The target is an Hpt domain-containing protein from Proteus.

Target sequence: RDFKELFINTVPIDVEKLHLEATNKDFHSLAQTAHRLKGVFAMLDLEYLRENCEYLEDDIKNHNELEIKERINQLDKWIRQLL

Starting minibinder sequence: MKVSKKQLKEIDKVAEEVLKEVAKFLGRKYKLIEREIEQKGKWVFVVYLFEDEDGNKVIIEVGQELGDEATVAVAIIDPEGNQFVFALDLPENN

Predicted structure:
Amino acid sequence: RDFKELFINTVPIDVEKLHLEATNKDFHSLAQTAHRLKGVFAMLDLEYLRENCEYLEDDIKNHNELEIKERINQLDKWIRQLL
Amino acid sequence: MKVSKKQLKEIDKVAEEVLKEVAKFLGRKYKLIEREIEQKGKWVFVVYLFEDEDGNKVIIEVGQELGDEATVAVAIIDPEGNQFVFALDLPENN
Repeated sequence: RDFKELFINTVPIDVEKLHLEATNKDFHSLAQTAHRLKGVFAMLDLEYLRENCEYLEDDIKNHNELEIKERINQLDKWIRQLL
Repeated sequence: MKVSKKQLKEIDKVAEEVLKEVAKFLGRKYKLIEREIEQKGKWVFVVYLFEDEDGNKVIIEVGQELGDEATVAVAIIDPEGNQFVFALDLPENN
């Protein structure tokens, strides 16, 4: 029985959180949300998405606001193609 | 690379803390039914299945890349089969 596929359902929720948290400049919450997404993508063997969540974590750590918004938009696009 | 016993102890501790919070929130007592370890590249994942006396299931997944903070995901399945899925932050990070 493969329970890991249940966890894909967290992804759309966390993508919406990324957008809201970036708009609010809530870098602590952004880091938490990006970290959760990284774990889900790692569990599901979605290496490209996992790697880009790691880059997003770096952008957040450095408070690179423009890069954060751009990466969230790119992740959102790729995730919509996946789902 | 082989999974260290120290890393597994840390992962088990995270899962125990998360289960405590879930049990407190839902007012239930859970028993461990199954524990499965999987290594995927640099990541270690442990999936736990817990069940209460009424047939409610809690699935906890803890993932960790060595040297990084763990990630946690929780699914709850009621006796009727309804599924509720959460991705949680670690308590000590808040």

Every structure here was computed, and all binding outcomes were inferred from those models rather than measured.

## Trial 1: A73L/N93V

The binder substitutions A73L/N93V were predicted to leave binding about the same. On strand 4, leucine kept alanine's contact with target F7 and also reached V40 and M43, while loop position 93 stayed off the interface. Binder K40 lost its hydrogen bond to the target's M43 backbone, which may have offset the added hydrophobic contact. The starting design remained the current lead.

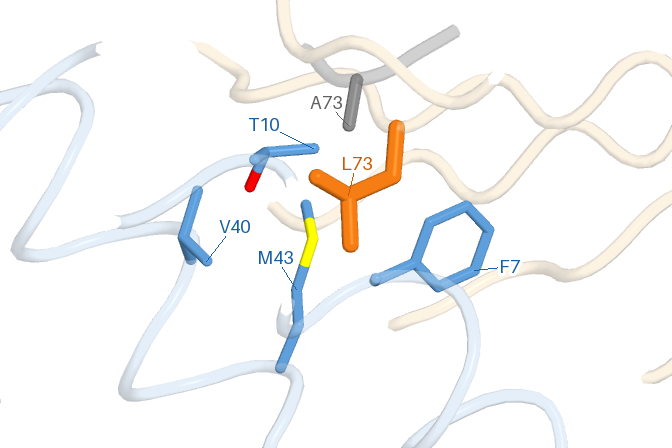
A73L beside target F7, T10, V40 and M43, with the old side chain gray, the new one orange and target residues blue. In every panel, a dashed line is a polar contact in that particular model; some don't hold up in repeat predictions, and the text doesn't count them.

## Trial 2: W43F/Q83I

W43F/Q83I was predicted to weaken binding severely. W43 on strand 2 had covered target K38, G39 and A42, and Q83 on strand 5 had touched target L6. The variant could not be placed reliably. A smaller ring may cover that stretch of helix poorly, but the two effects could not be separated.

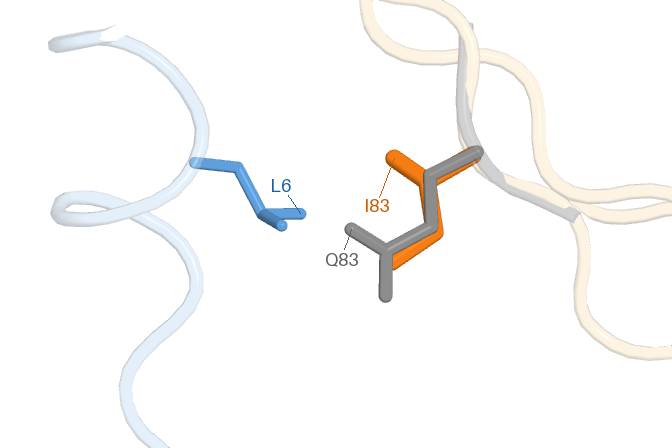
Q83I near target L6, with the variant laid onto the earlier design's pose.

## Trial 3: E34K/Q83S

Predicted binding hardly moved with E34K/Q83S. Position 34 on strand 1 had no lasting target contact with either charge. Serine at 83 still touched target L6, suggesting that glutamine's length was dispensable. Neither substitution was kept.

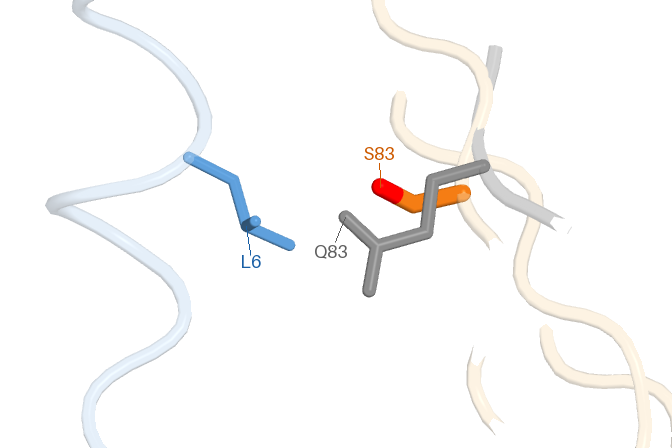
Q83S beside target L6.

## Trial 4: E61Q

E61Q made no appreciable difference to predicted binding. Glutamine lay against target F7 and M43 just as the strand 3 glutamate had. Removing the charge beside these hydrophobic residues, while keeping a polar side chain of similar size, was apparently not enough to help.

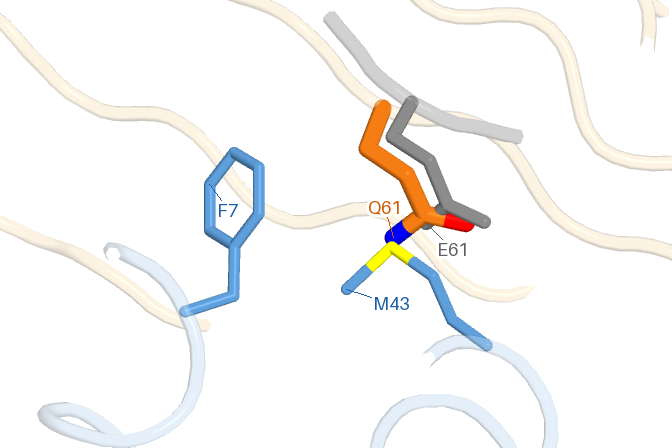
E61Q beside target F7 and M43.

## Trial 5: A73T/A87D

A73T/A87D was predicted to weaken binding. Binder A73 had faced target F7, and A87 on strand 5 had rested against target R36. Aspartate might have paired with that arginine, but no dependable pose emerged. Burying polar groups where alanines had fitted may have been costly at either site.

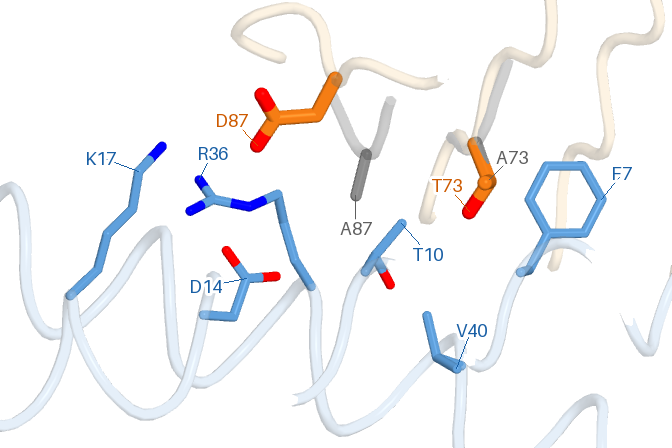
A73T and A87D laid onto the earlier design's pose, near target F7, T10, D14, K17, R36 and V40.

## Trial 6: K40Y/V85Y

With K40Y/V85Y, binding was predicted to weaken. K40 on strand 1 had formed a salt bridge with target D45 and a hydrogen bond to the M43 backbone, while V85 on strand 5 had met target T10. The variant's placement was uncertain. Tyrosine cannot supply lysine's charge, and its ring may also have been too bulky at 85.

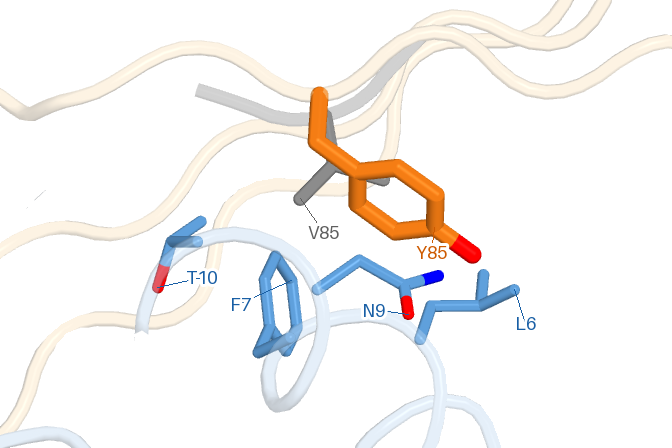
V85Y laid onto the earlier design's pose, near target L6, F7, N9 and T10.

## Trial 7: I59L

I59L left predicted binding essentially unchanged. The strand 3 isoleucine had touched both target F3 and F7, whereas leucine retained only F3. This site seemed to tolerate a differently branched hydrophobic side chain.

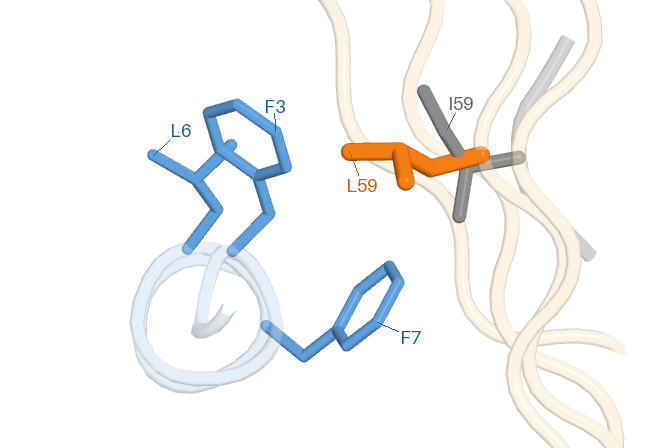
I59L beside target F3, L6 and F7.

## Trial 8: F45M

On its own, F45M was predicted to weaken binding sharply. F45 on strand 2 had lain against target A42 and M43, and with methionine the complex no longer settled into a credible arrangement. Both residues are hydrophobic, so the broad, rigid ring probably offered a fit that a flexible chain could not reproduce.

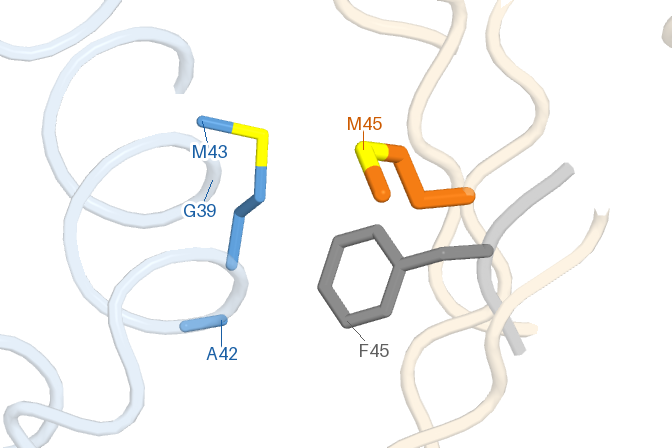
F45M with target G39, A42 and M43.

## Trial 9: I59F/V85L

The pair I59F/V85L was predicted to bind about as well as the current lead. Phenylalanine at 59 kept target F3 and traded F7 for L6, while leucine at 85 extended from target T10 to N9 and I13. Binder A75 lost touch with target F7, so the larger side chains seemed to redistribute contact without improving the fit.

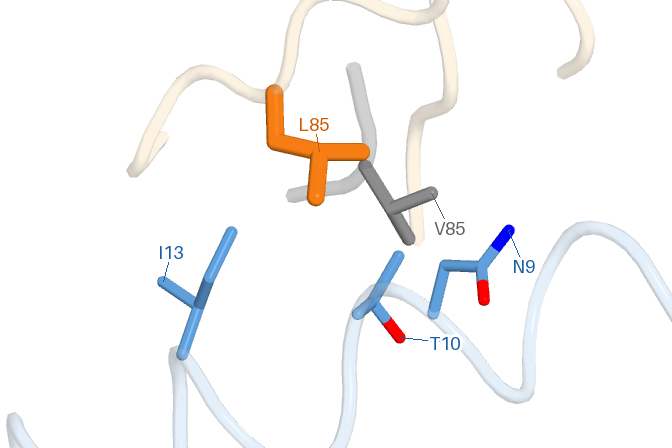
V85L near target N9, T10 and I13, with the old binder laid onto the new pose.

## Trial 10: E61S

E61S was predicted to strengthen binding, and the variant became the current lead. Glutamate had touched target F7 and M43; serine kept F7, and binder D89 gained side-chain contact with target R36. Since glutamine had made no difference at 61, the benefit probably involved smaller size, with less polar bulk against a hydrophobic patch.

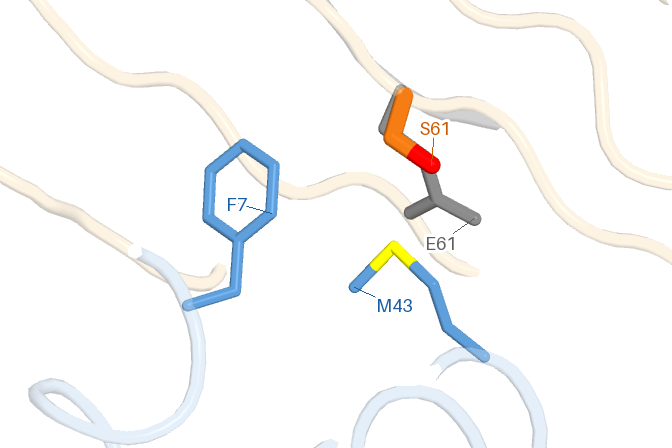
E61S beside target F7 and M43.

## Trial 11: E69P

E69P had little effect on predicted binding. This loop residue made a hydrogen bond to target H35 through its backbone, and proline preserved it. The glutamate side chain therefore appeared to contribute little.

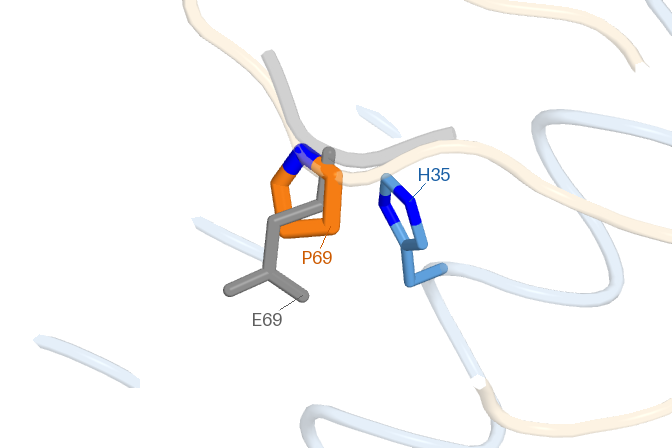
E69P beside target H35.

## Trial 12: Q83S/V85S

Q83S/V85S was predicted neither to strengthen nor to weaken binding appreciably. Position 83 stayed against target L6. In the current lead, V85 lay against target L6, N9 and T10; serine instead touched F7 and hydrogen-bonded to the L6 backbone. That polar bond may have compensated for the lost valine surface.

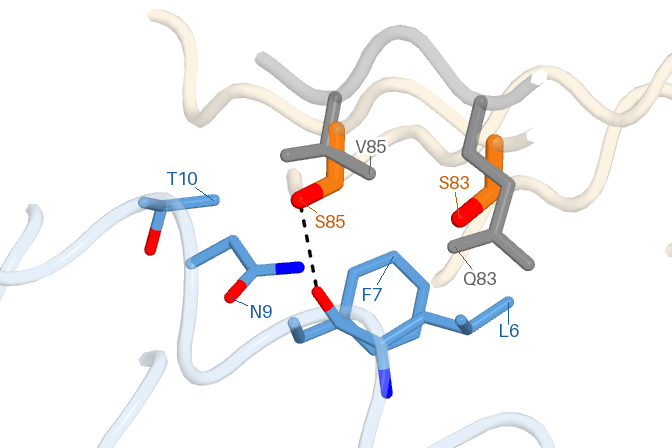
Q83S and V85S with target L6, F7, N9 and T10.

## Trial 13: E92Q

Predicted binding stayed much the same after E92Q. Neither glutamate nor glutamine at this loop position near the binder's C-terminus held a steady target contact, consistent with its charge mattering little.

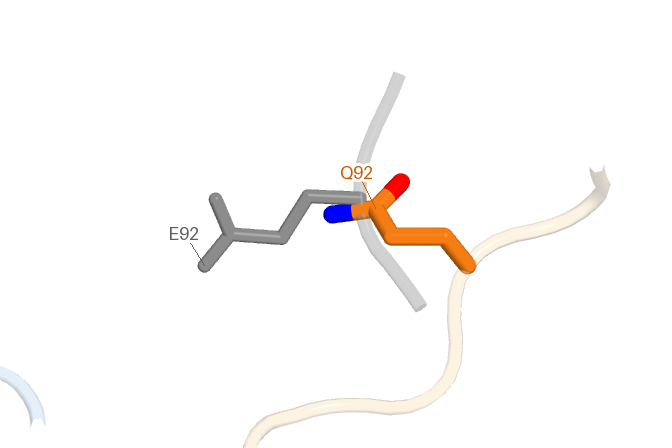
E92Q with the old binder laid onto the new pose and no target residue close enough to draw.

## Trial 14: V47L/Q83S

V47L/Q83S was predicted to strengthen binding, and both substitutions joined E61S in the current lead. Position 47 on strand 2 touched target K4 before and after, and position 83 stayed on target L6, so the contacts did not explain the gain. Leucine may fit the aliphatic part of that lysine better, although V47L was never tested alone.

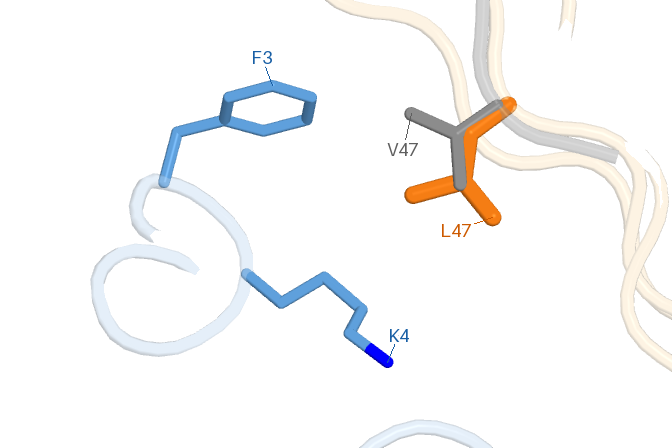
V47L beside target F3 and K4.

## Trial 15: D68A/A73L/I77E

Together, D68A/A73L/I77E were predicted to strengthen binding, and all three were carried forward. Leucine at 73 reached beyond target F7 to R36 and V40. Loop residue 68 gave up its salt bridge with target K38 and only grazed H35, while 77 on strand 4 went from resting on target L6 to brushing F3 and L6. Binder W43 also gained contact with target H35, and binder E38 with target K4.

Fuller coverage of the hydrophobic patch may have outweighed the losses. However, A73L had brought no gain in trial 1, on a different background, and no single substitution could be credited.

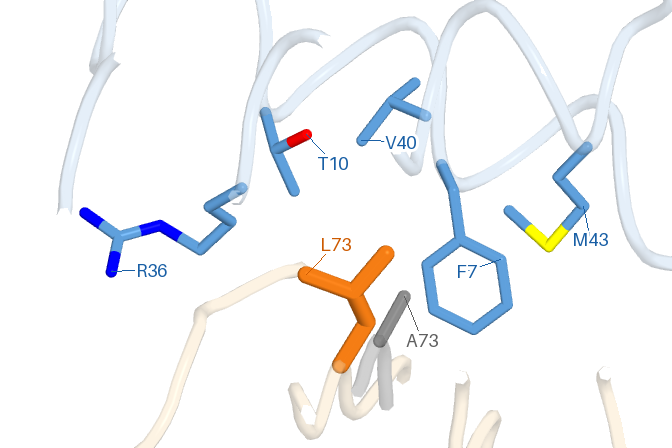
A73L among target F7, T10, R36, V40 and M43.

## Trial 16: L47R/S83L

A steep weakening of binding was predicted for L47R/S83L. L47 had rested against target K4, S83 had only skimmed target L6, and the variant had no trustworthy pose. Arginine beside that lysine would put positive charges together, a plausible cause. Position 83 could also have contributed, as the variant with isoleucine there had fared badly too.

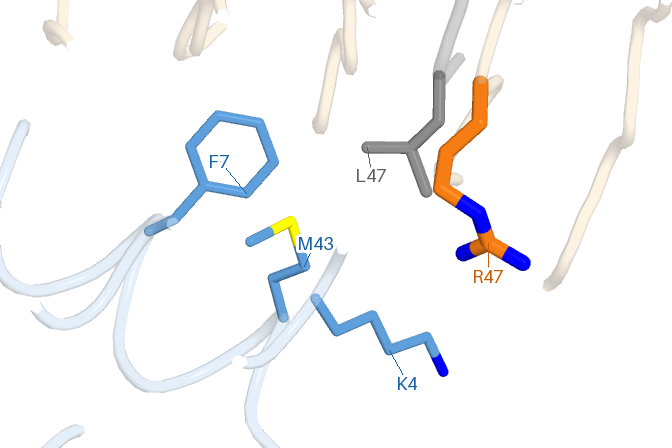
L47R near target K4, F7 and M43.

## Trial 17: E65Q/L73M/V85L

E65Q/L73M/V85L was predicted to weaken binding greatly. E65 on strand 3 had made a hydrogen bond to target H35 and a salt bridge with K38, despite the nearby negative charge of target E57; glutamine merely brushed K38. Methionine at 73 kept target F7 and V40 but exchanged R36 for M43, and leucine at 85 traded target L6 for I13. Binder W43 also lost target H35. Losing E65's polar bonds was a likely contributor, though it was not isolated.

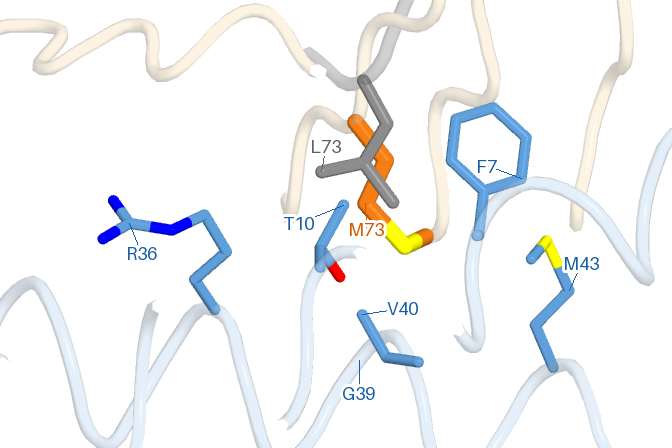
L73M among target F7, T10, R36, G39, V40 and M43.

## Trial 18: E36R/E65V/E69D

For E36R/E65V/E69D, the prediction was weaker binding. Position 36 on strand 1, previously off the interface, gained a salt bridge with target D2 and contact with F3, but brought positive charge near K4. Valine at 65 lost the bonds to target H35 and K38, while 69 remained at the fringe of H35. Binder K40 also lost its hold on target M43. The result again suggested that E65 mattered, without singling it out.

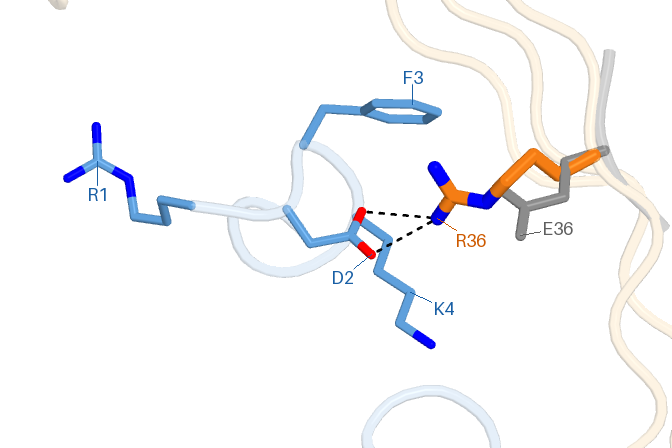
E36R beside target R1, D2, F3 and K4.

## Trial 19: K40M

K40M alone was predicted to weaken binding. Methionine still touched target D45, but lost lysine's salt bridge to it and the hydrogen bond to the target's M43 backbone. Those interactions apparently outweighed any repulsion between the lysine and target K4.

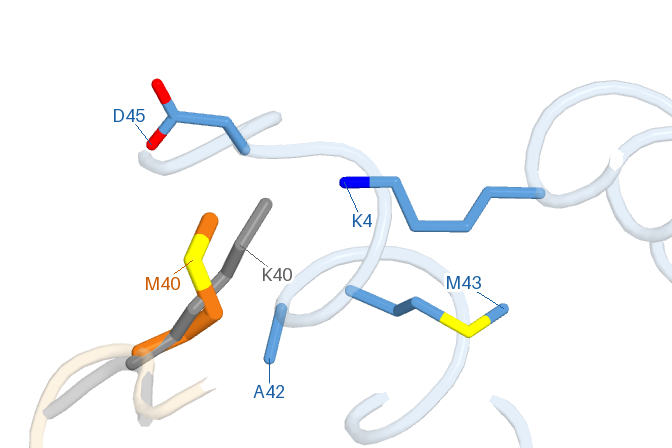
K40M with target K4, A42, M43 and D45.

## The final design

The best design came from trial 15 and carried V47L/E61S/D68A/A73L/I77E/Q83S. It had a confidently modelled interface and was predicted to bind far more strongly than the starting design.

Final sequence: MKVSKKQLKEIDKVAEEVLKEVAKFLGRKYKLIEREIEQKGKWVFVLYLFEDEDGNKVIISVGQELGAEATVLVAIEDPEGNSFVFALDLPENN

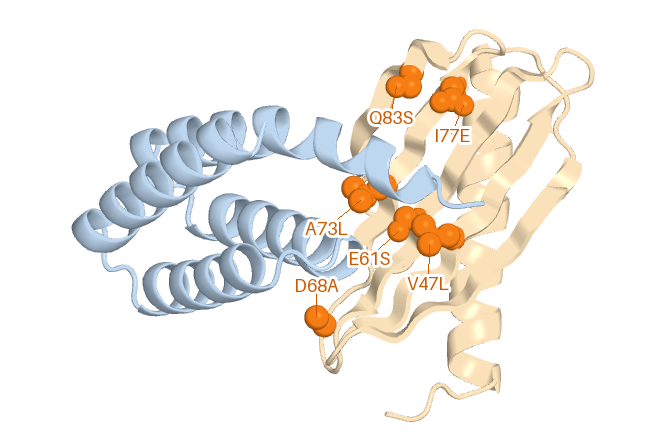
The final complex, with the target pale blue, the binder pale orange and side chains that differ from the start as orange spheres.

## What this target wants

The predictions favored a binder sheet that covered the hydrophobic helical surface around target F3, F7, V40 and M43. Binder F45 gave the clearest case for an aromatic ring, over target A42 and M43, with weaker evidence for W43 alongside it. The best combination had leucine at 47 and 73 and a small serine at 61. Position 59 accepted several hydrophobic side chains, and 85 tolerated valine, leucine or serine in some combinations.

Around that patch, the models favored complementary charges: binder K40 against target D45 and, less certainly, binder E65 against target K38 and H35. Binder E38 and D89 also paired with target K4 and R36, though neither was varied.

The predictions argued against methionine at 40 or 45. Results from combined substitutions also cautioned against removing the charge at 65, or placing arginine at 47, bulky hydrophobic residues at 83, tyrosine at 85, or polar residues at 73 and 87 together.